# Designing a minibinder against XisI

Target, the XisI protein of Cyanophyceae (possibly one domain of it): MDRLEQYRSTLETVLNEHAQLAAQVRAEHPNAPDTPAETIAICDPKTDNYLLITTGWTSKQRIHSILAHFRIINASICIEWNGIENLIEDLIDRGIPATAFLQATAQHPPRSTALQ

Starting binder, 91 residues: GKRFRAKLSKKEIKEKALKLFQDFYDNNDFSDEDKKKYLELMEEFKNLGDDLTSDMFYSYILKVDDALEDSEGGKDFSFAYNLYILLKRQR

Co-folded model of the target and the binder:
């Protein structure tokens, strides 16, 4: 089986599971002010970008937040952003080796020449 | 496996929730006014008992939202989501 296809499939599956959990939590609290907002997985294998975002409106303000963002670059998984507890562990538990993950640089100079 | 973070006692849930509150404080650049409001909410949450309900977690998410309304950094819904998923691990 193609290793990159395994990474893509696992990222999509795990991010969609989190989107479904967020939807379940909101369904349990129909009167909460953030109930109209949605948490959705955006998975694009053409660019190898895999995101979980919350977007929408409360009664008072706009909500637009990236909860997690991964890219596949040079056969590695670059963690562009992760604010979700245990998400990397979830991915590793599903078969992605821990060595596949590379941390993105902070908001300024990149790390070494390649994310591999 | 889809549901597989180990289930947690109510005490463990409370301890992890307090850590989430502390990590959010440590990792964000709050105004001085918002720091005071946030720390008051952390102390209030700490003094609750360990029998925390979903409605109580929602109440604190809303209170944190209100306390940080004046911050320039905007909202980070990861904190709210992490509290939600922690509650789902309660036994």
């Amino acid at each position: 089986m193609d290793r990159l296809e395994q990474y893509r499939s696992t990222l999509e599956t795990v991010l969609n599971e989190h989107a479904q959990l967020a939807a379940q939590v909101r369904a349990e609290h129909p009167n909460a002010p953030d109930t109209p907002a949605e948490t959705i997985a955006i998975c694009d294998p053409k660019t190898d970008n895999y995101l979980l975002i919350t977007t929408g409106w409360t009664s008072k303000q706009r909500i637009h937040s990236i909860l997690a963002h991964f890219r596949i670059i040079n056969a590695s998984i670059c963690i562009e952003w992760n604010g979700i507890e245990n998400l990397i562990e979830d991915l590793i538990d599903r078969g992605i080796p821990a060595t596949a993950f590379l941390q993105a640089t902070a908001q300024h100079p990149p790390r070494s020449t390649a994310l591999q | 496996g889809k549901r597989f973070r180990a289930k947690l006692s109510k005490k463990e849930i409370k301890e992890k929730a307090l850590k989430l509150f502390q990590d959010f404080y440590d990792n964000n650049d709050f105004s001085d006014e918002d720091k005071k409001k946030y720390l008051e909410l952390m102390e209030e949450f700490k003094n609750l008992g360990d029998d925390l309900t979903s409605d109580m977690f929602y109440s604190y998410i809303l209170k944190v939202d209100d306390a940080l309304e004046d911050s320039e950094g905007g909202k980070d819904f990861s904190f709210a989501y992490n509290l939600y998923i922690l509650l789902k691990r309660q036994r």

The binder was modelled with its fourth helix against the target's H18, L21, A22 and V25, and beside the target loop running from G83 to N86. Its third helix lay near the target's H29, the loop between those helices reached the target's Q61, I63 and S65, and its N-terminal loop faced the target's acidic E89, D90 and D93.

All structures and binding outcomes here were computed, and none was measured. Each mutant was made from, and compared with, the best design up to that point, called the template.

## Helix 4 and its flanks

R5H/F77T/S78Y/Y81L was predicted to be strongly deleterious. In the template, the binder's R5 formed salt bridges to the target's acidic patch, and its F77, S78 and Y81 lay against the target's I63, G83 and H18, respectively. The mutant could not be placed reliably, and no single change could be blamed. The starting design remained the template.

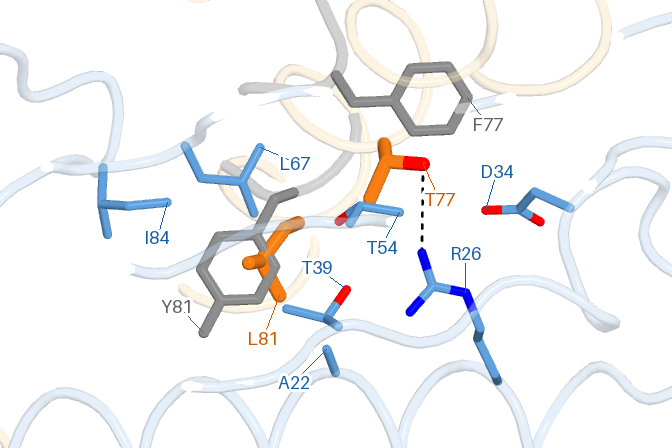
Y81L and F77T among target residues including A22, T54, L67 and I84, with old side chains gray, new ones orange and the target blue. These views use one predicted model apiece and draw its polar contacts as dashes; a bond that most other predictions lack is treated as absent in the text.

With D55→Y, computed binding fell sharply. This helix 3 aspartate only grazed the target's H29, and the mutant had no dependable pose. So faint a contact did not explain the loss, though the missing charge may have mattered.

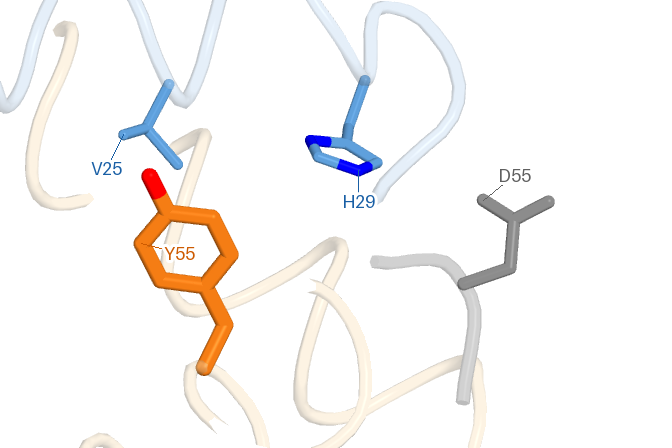
D55→Y overlaid on the template's pose, near the target's V25 and H29.

N82→Q made the design far less likely to bind, by the model. From helix 4, the binder's N82 hydrogen-bonded to the backbone of the target's G83 and E85. Glutamine carries the same amide on a longer arm, yet no convincing complex emerged, suggesting that these bonds required an exact reach.

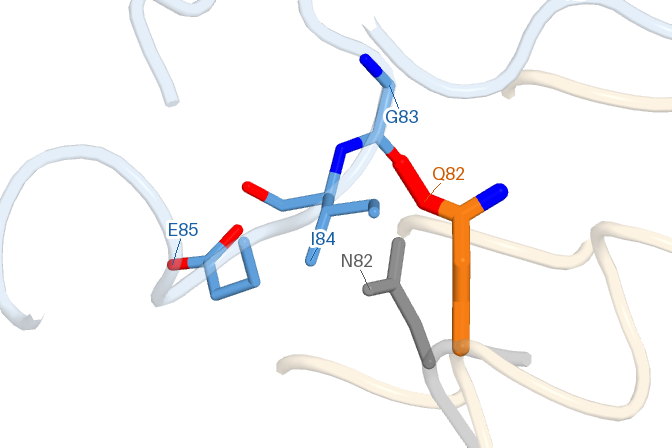
N82→Q beside the target's G83, I84 and E85.

Y81→P was also predicted to be highly deleterious. The binder's tyrosine had hydrogen-bonded to the target's H18 and nestled against H18, A22, L67 and I84. Proline offers neither an aromatic ring nor a polar group and tends to break helices, which probably explains why the model found no settled pose.

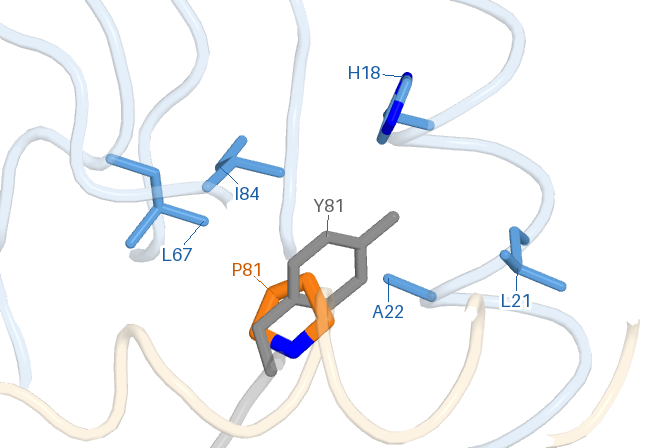
Y81→P among the target's H18, L21, A22, L67 and I84.

Computed binding dropped steeply for L20A/S54A/E69L/F77A. The binder's L20, S54 and E69 had only brushed the target's E85, H29 and Q61, while its F77 rested on the target's I63 and made a backbone hydrogen bond to S65. The mutant's placement was uncertain, and the cause could lie with any of the changes or with their combination.

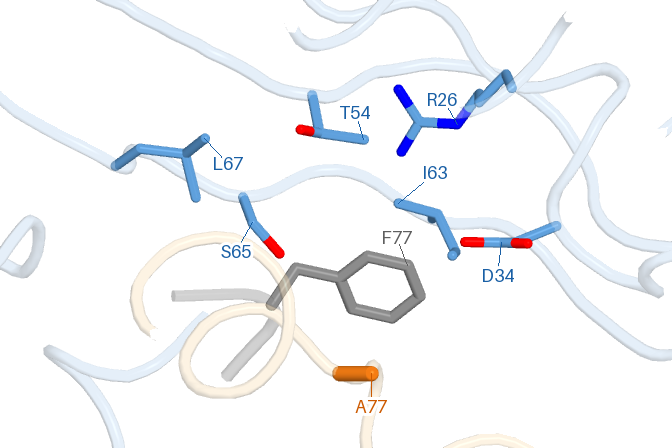
F77→A with the target's T54, I63, S65 and L67.

By the model, R89→E left the binder much less likely to bind. This helix 4 arginine had merely skimmed the target's N86, but the mutant lost any reliable pose. One plausible reason was repulsion, since the new negative charge sat near a target stretch bearing E85, E89 and D90.

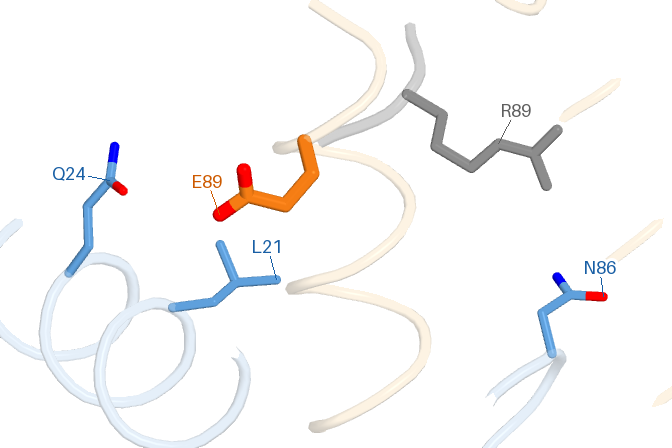
R89→E overlaid on the template's pose, with the target's L21, Q24 and N86.

S54G/L62M/D66E/Y81S was predicted to be severely deleterious, and no trustworthy complex was obtained. In helix 3, the binder's L62 had leaned on the target's P33, with its S54 and D66 just reaching the target's H29 and K60. Serine at binder position 81 would leave the space by the target's H18, L67 and I84 underfilled, a reasonable suspect that this mutant did not isolate.

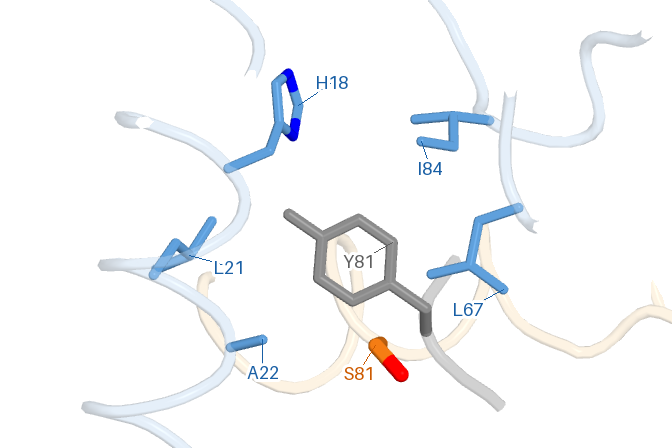
Y81→S overlaid on the template's pose, facing the target's H18, A22, L67 and I84.

## Polar contacts at the target's H29, G83 and H18

D55→N sent computed binding down, though less drastically than tyrosine had. The asparagine gained a hydrogen bond to the target's H29, but the binder shifted: its F77 met the target's L67, and its K75 lost a hydrogen bond to the target's Q61. Both replacements at position 55 removed a negative charge, which may have helped position the binder.

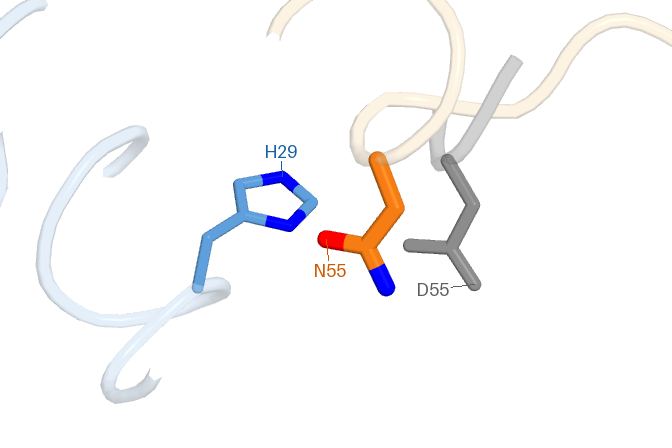
D55→N next to the target's H29.

For N82→D, the prediction was strongly deleterious. Aspartate matches asparagine in size but cannot donate a hydrogen bond to a backbone carbonyl, and it would bring negative charge close to the target's E85. The model could not dock it with confidence. Together with glutamine, this suggested that the target loop needed both asparagine's length and its neutral amide.

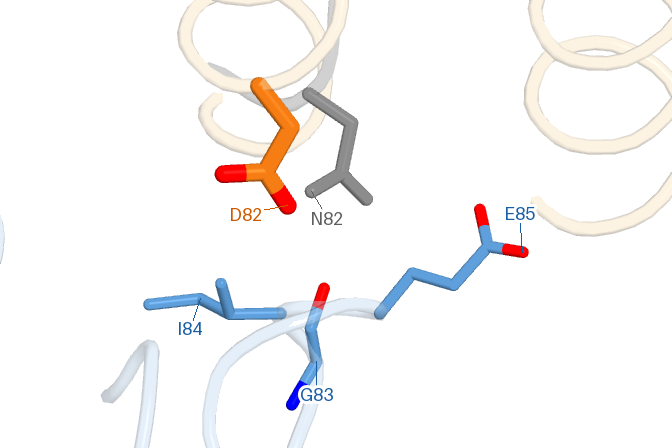
N82→D against the target's G83, I84 and E85.

Y81→H was predicted to be beneficial. Histidine kept a hydrogen bond to the target's H18 and the packing on H18, L67 and I84, while giving up A22 and the bond to H18's backbone. The binder's Y84 now reached the target's A22, and its I85 moved from the target's L21 to H18. A smaller polar ring may have let helix 4 seat better. This mutant became the template.

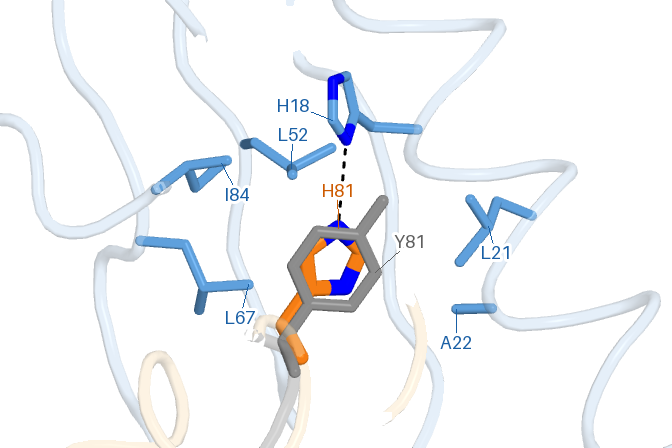
Y81→H surrounded by the target's H18, A22, L52, L67 and I84.

## The binder's loops and the rim

L68→A was neutral in the model. The binder's loop leucine had made a backbone hydrogen bond to the target's Q61, whereas alanine held no lasting contact. That link appeared dispensable, and the template was retained.

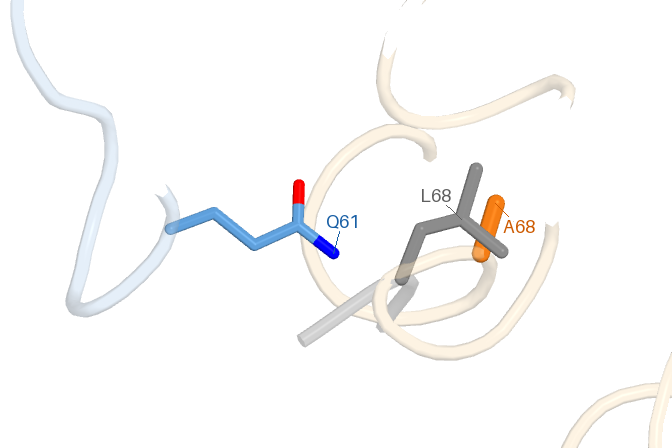
L68→A near the target's Q61.

L62→Y left computed binding essentially unchanged and was not kept. In this template the helix 3 leucine only brushed the target's A32 and P33, and tyrosine brushed P33 alone, so the larger ring seemed to find little to hold. Elsewhere, the binder's I85 regained the target's L21.

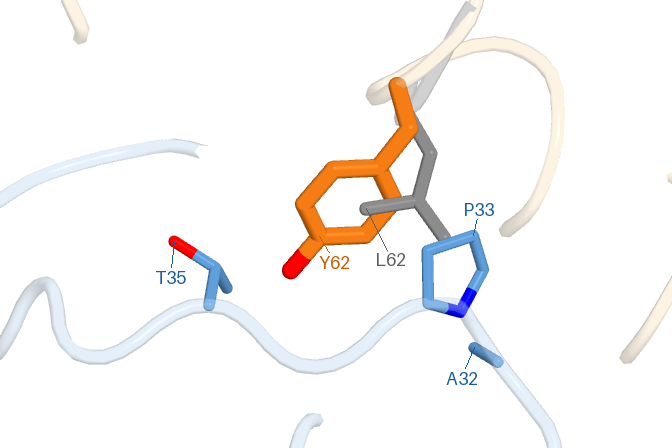
L62→Y by the target's A32, P33 and T35.

F4I/E69K/F77T/Y84F was about as likely to bind as the template, by the model. Binder position 4 lost its packing on the target's E17, H18 and L21, and the binder's Y58 left the target's A32. Meanwhile, the binder's K69 settled on the target's Q61, its T77 gave up the target's I63 but hydrogen-bonded to S65, and its F84 added the target's R26. Gains and losses may have cancelled, and the template stood.

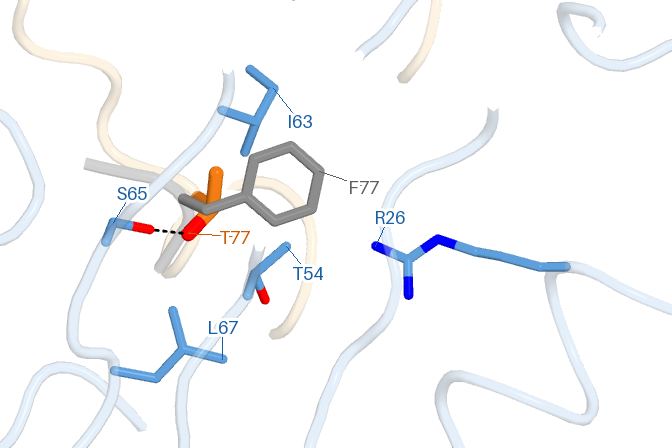
F77→T with the target's T54, I63, S65 and L67.

With R5→Y, computed binding went up. The binder's arginine had lain on the target's N86 and formed a salt bridge with D90, to which tyrosine hydrogen-bonded instead. The surrounding loop gained contacts: the binder's G1 backbone bonded to the target's D90, its R3 paired with the target's D93, and its F4 rested on the target's N86. The benefit probably came from this broader engagement, and the change was carried forward.

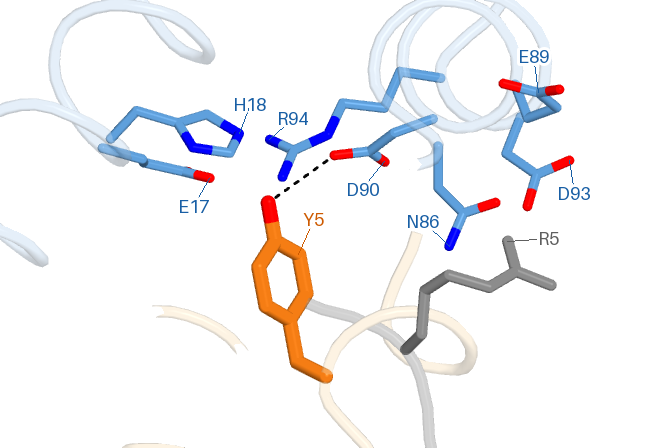
R5→Y among target residues including H18, N86, D90 and D93.

## Helix 4 and the loop leading into it

F77T/F79L/Y84F/I85V was predicted to be beneficial. The binder's T77 traded packing on the target's T54 and I63 for a hold on S65, including a hydrogen bond. Its F84 added the target's R26 to A22 and V25, its V85 kept the target's L21 but left H18, and position 79 stayed out of steady contact. In helix 3, Y58 reached the target's R26, and D66 hydrogen-bonded to the target's T58. Less bulk may have allowed a closer fit, but no change could be credited alone. All four entered the template.

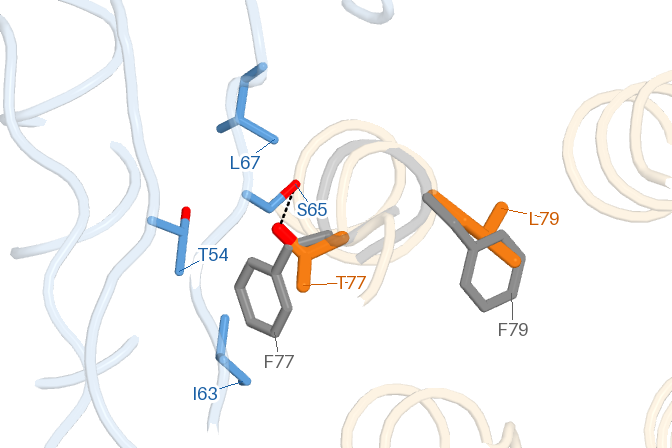
F77→T and F79→L, with the target's T54, I63, S65 and L67.

Computed binding collapsed with H81N/N82T/F84R/L87M, which gave no credible pose. These helix 4 changes removed the ring facing the target's H18 and the amide bonded to its G83 and E85, put a charge where phenylalanine had met its A22, V25 and R26, and replaced the leucine on its V25 and H29. Earlier results at binder position 82 made threonine a suspect, without clearing the others.

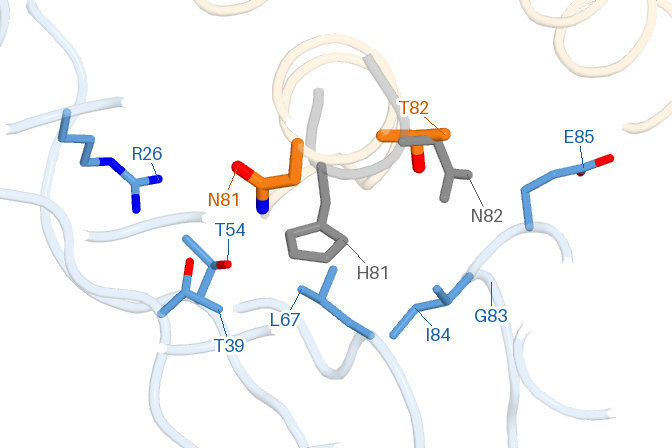
H81→N and N82→T overlaid on the template's pose, near the target's L67, G83, I84 and E85.

D76T/T77I/F84Y/V85I was much less likely to bind, according to the model. The binder's I77 lay on the target's T54, I63 and L67 but lost S65, its Y84 kept only the target's V25, and its I85 moved from the target's L21 to H18. Binder position 76 had no steady contact either way. The pose shifted, and the N-terminal loop lost links to the target's N86, D90 and D93. Since Y84 and I85 had served in earlier templates, the fault may have lain with the other changes or the combination.

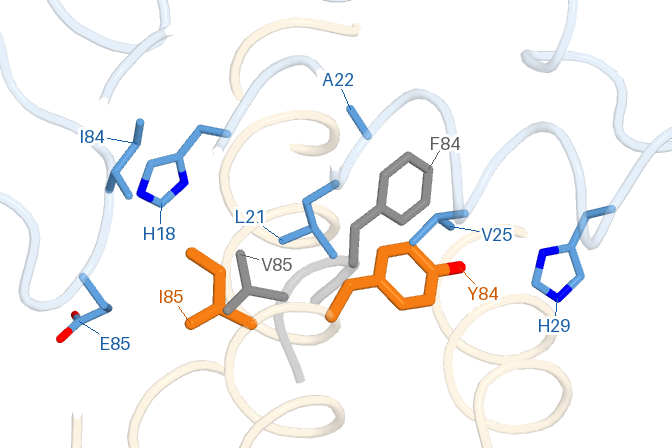
F84→Y and V85→I against the target's H18, L21, A22 and V25.

G73→K was predicted to be neutral. Neither residue at this binder loop position made lasting contact with the target, so the added charge apparently had no partner. The template stayed.

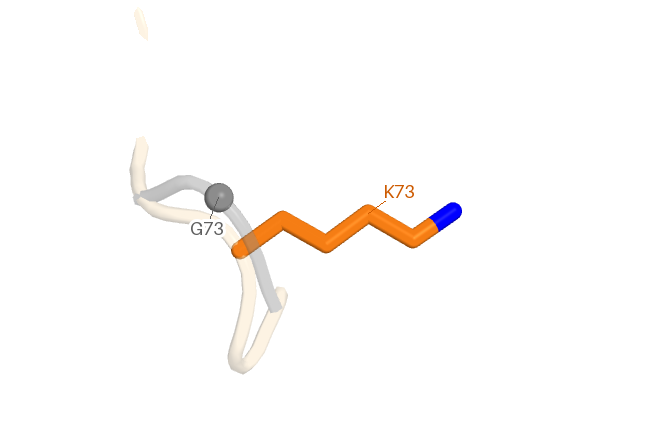
G73→K, with no target residue near enough to be drawn.

Computed binding hardly moved with G74→D, and it was not adopted. This loop position also lacked steady target contact before and after, which probably explained its tolerance.

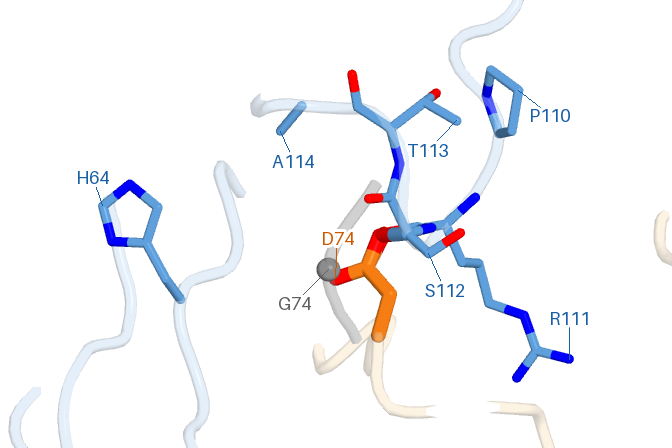
G74→D with the target's H64 and P110 to A114.

## The assembled interface

The best design carried R5Y/F77T/F79L/Y81H/Y84F/I85V. It had a confidently modelled interface and was predicted to be far more likely to bind than the start.

Its sequence: GKRFYAKLSKKEIKEKALKLFQDFYDNNDFSDEDKKKYLELMEEFKNLGDDLTSDMFYSYILKVDDALEDSEGGKDTSLAHNLFVLLKRQR

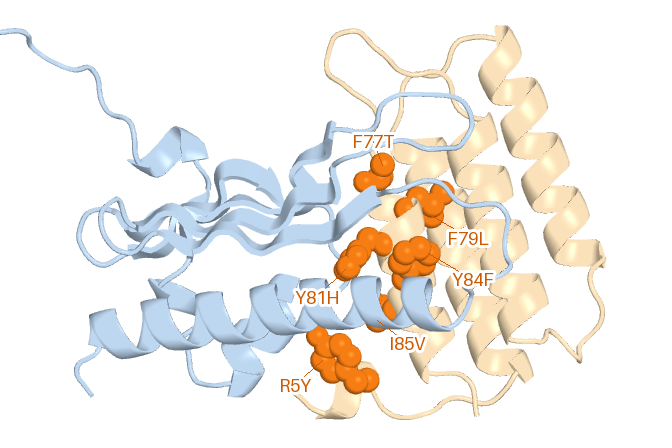
The final complex, with the target pale blue, the binder pale orange and side chains that differ from the start as orange spheres.

## What XisI wants from a binder

The predictions favored an interface centered on helix 4. Binder position 81 suited a compact polar ring, with histidine preferred to tyrosine against the target's H18, L67 and I84. Position 82 called for asparagine to bond to the backbone of the target's G83 and E85. The binder's nonpolar F84, V85 and L87 covered the target surface around L21, A22 and V25, and its K88 paired with the target's E28.

At the edges, the model favored tyrosine at binder position 5, bonded to the target's D90, with the binder's R3 free to meet the target's D93. A small polar T77 at the target's S65 was favored along with F84 and V85, though only as part of a group.

The predictions argued against proline at binder position 81, a longer or acidic side chain at 82, glutamate at 89, and replacing D55 with asparagine or tyrosine, despite the faint contacts of D55 and R89. The changes tried at binder positions 62, 68, 73 and 74 made little computed difference.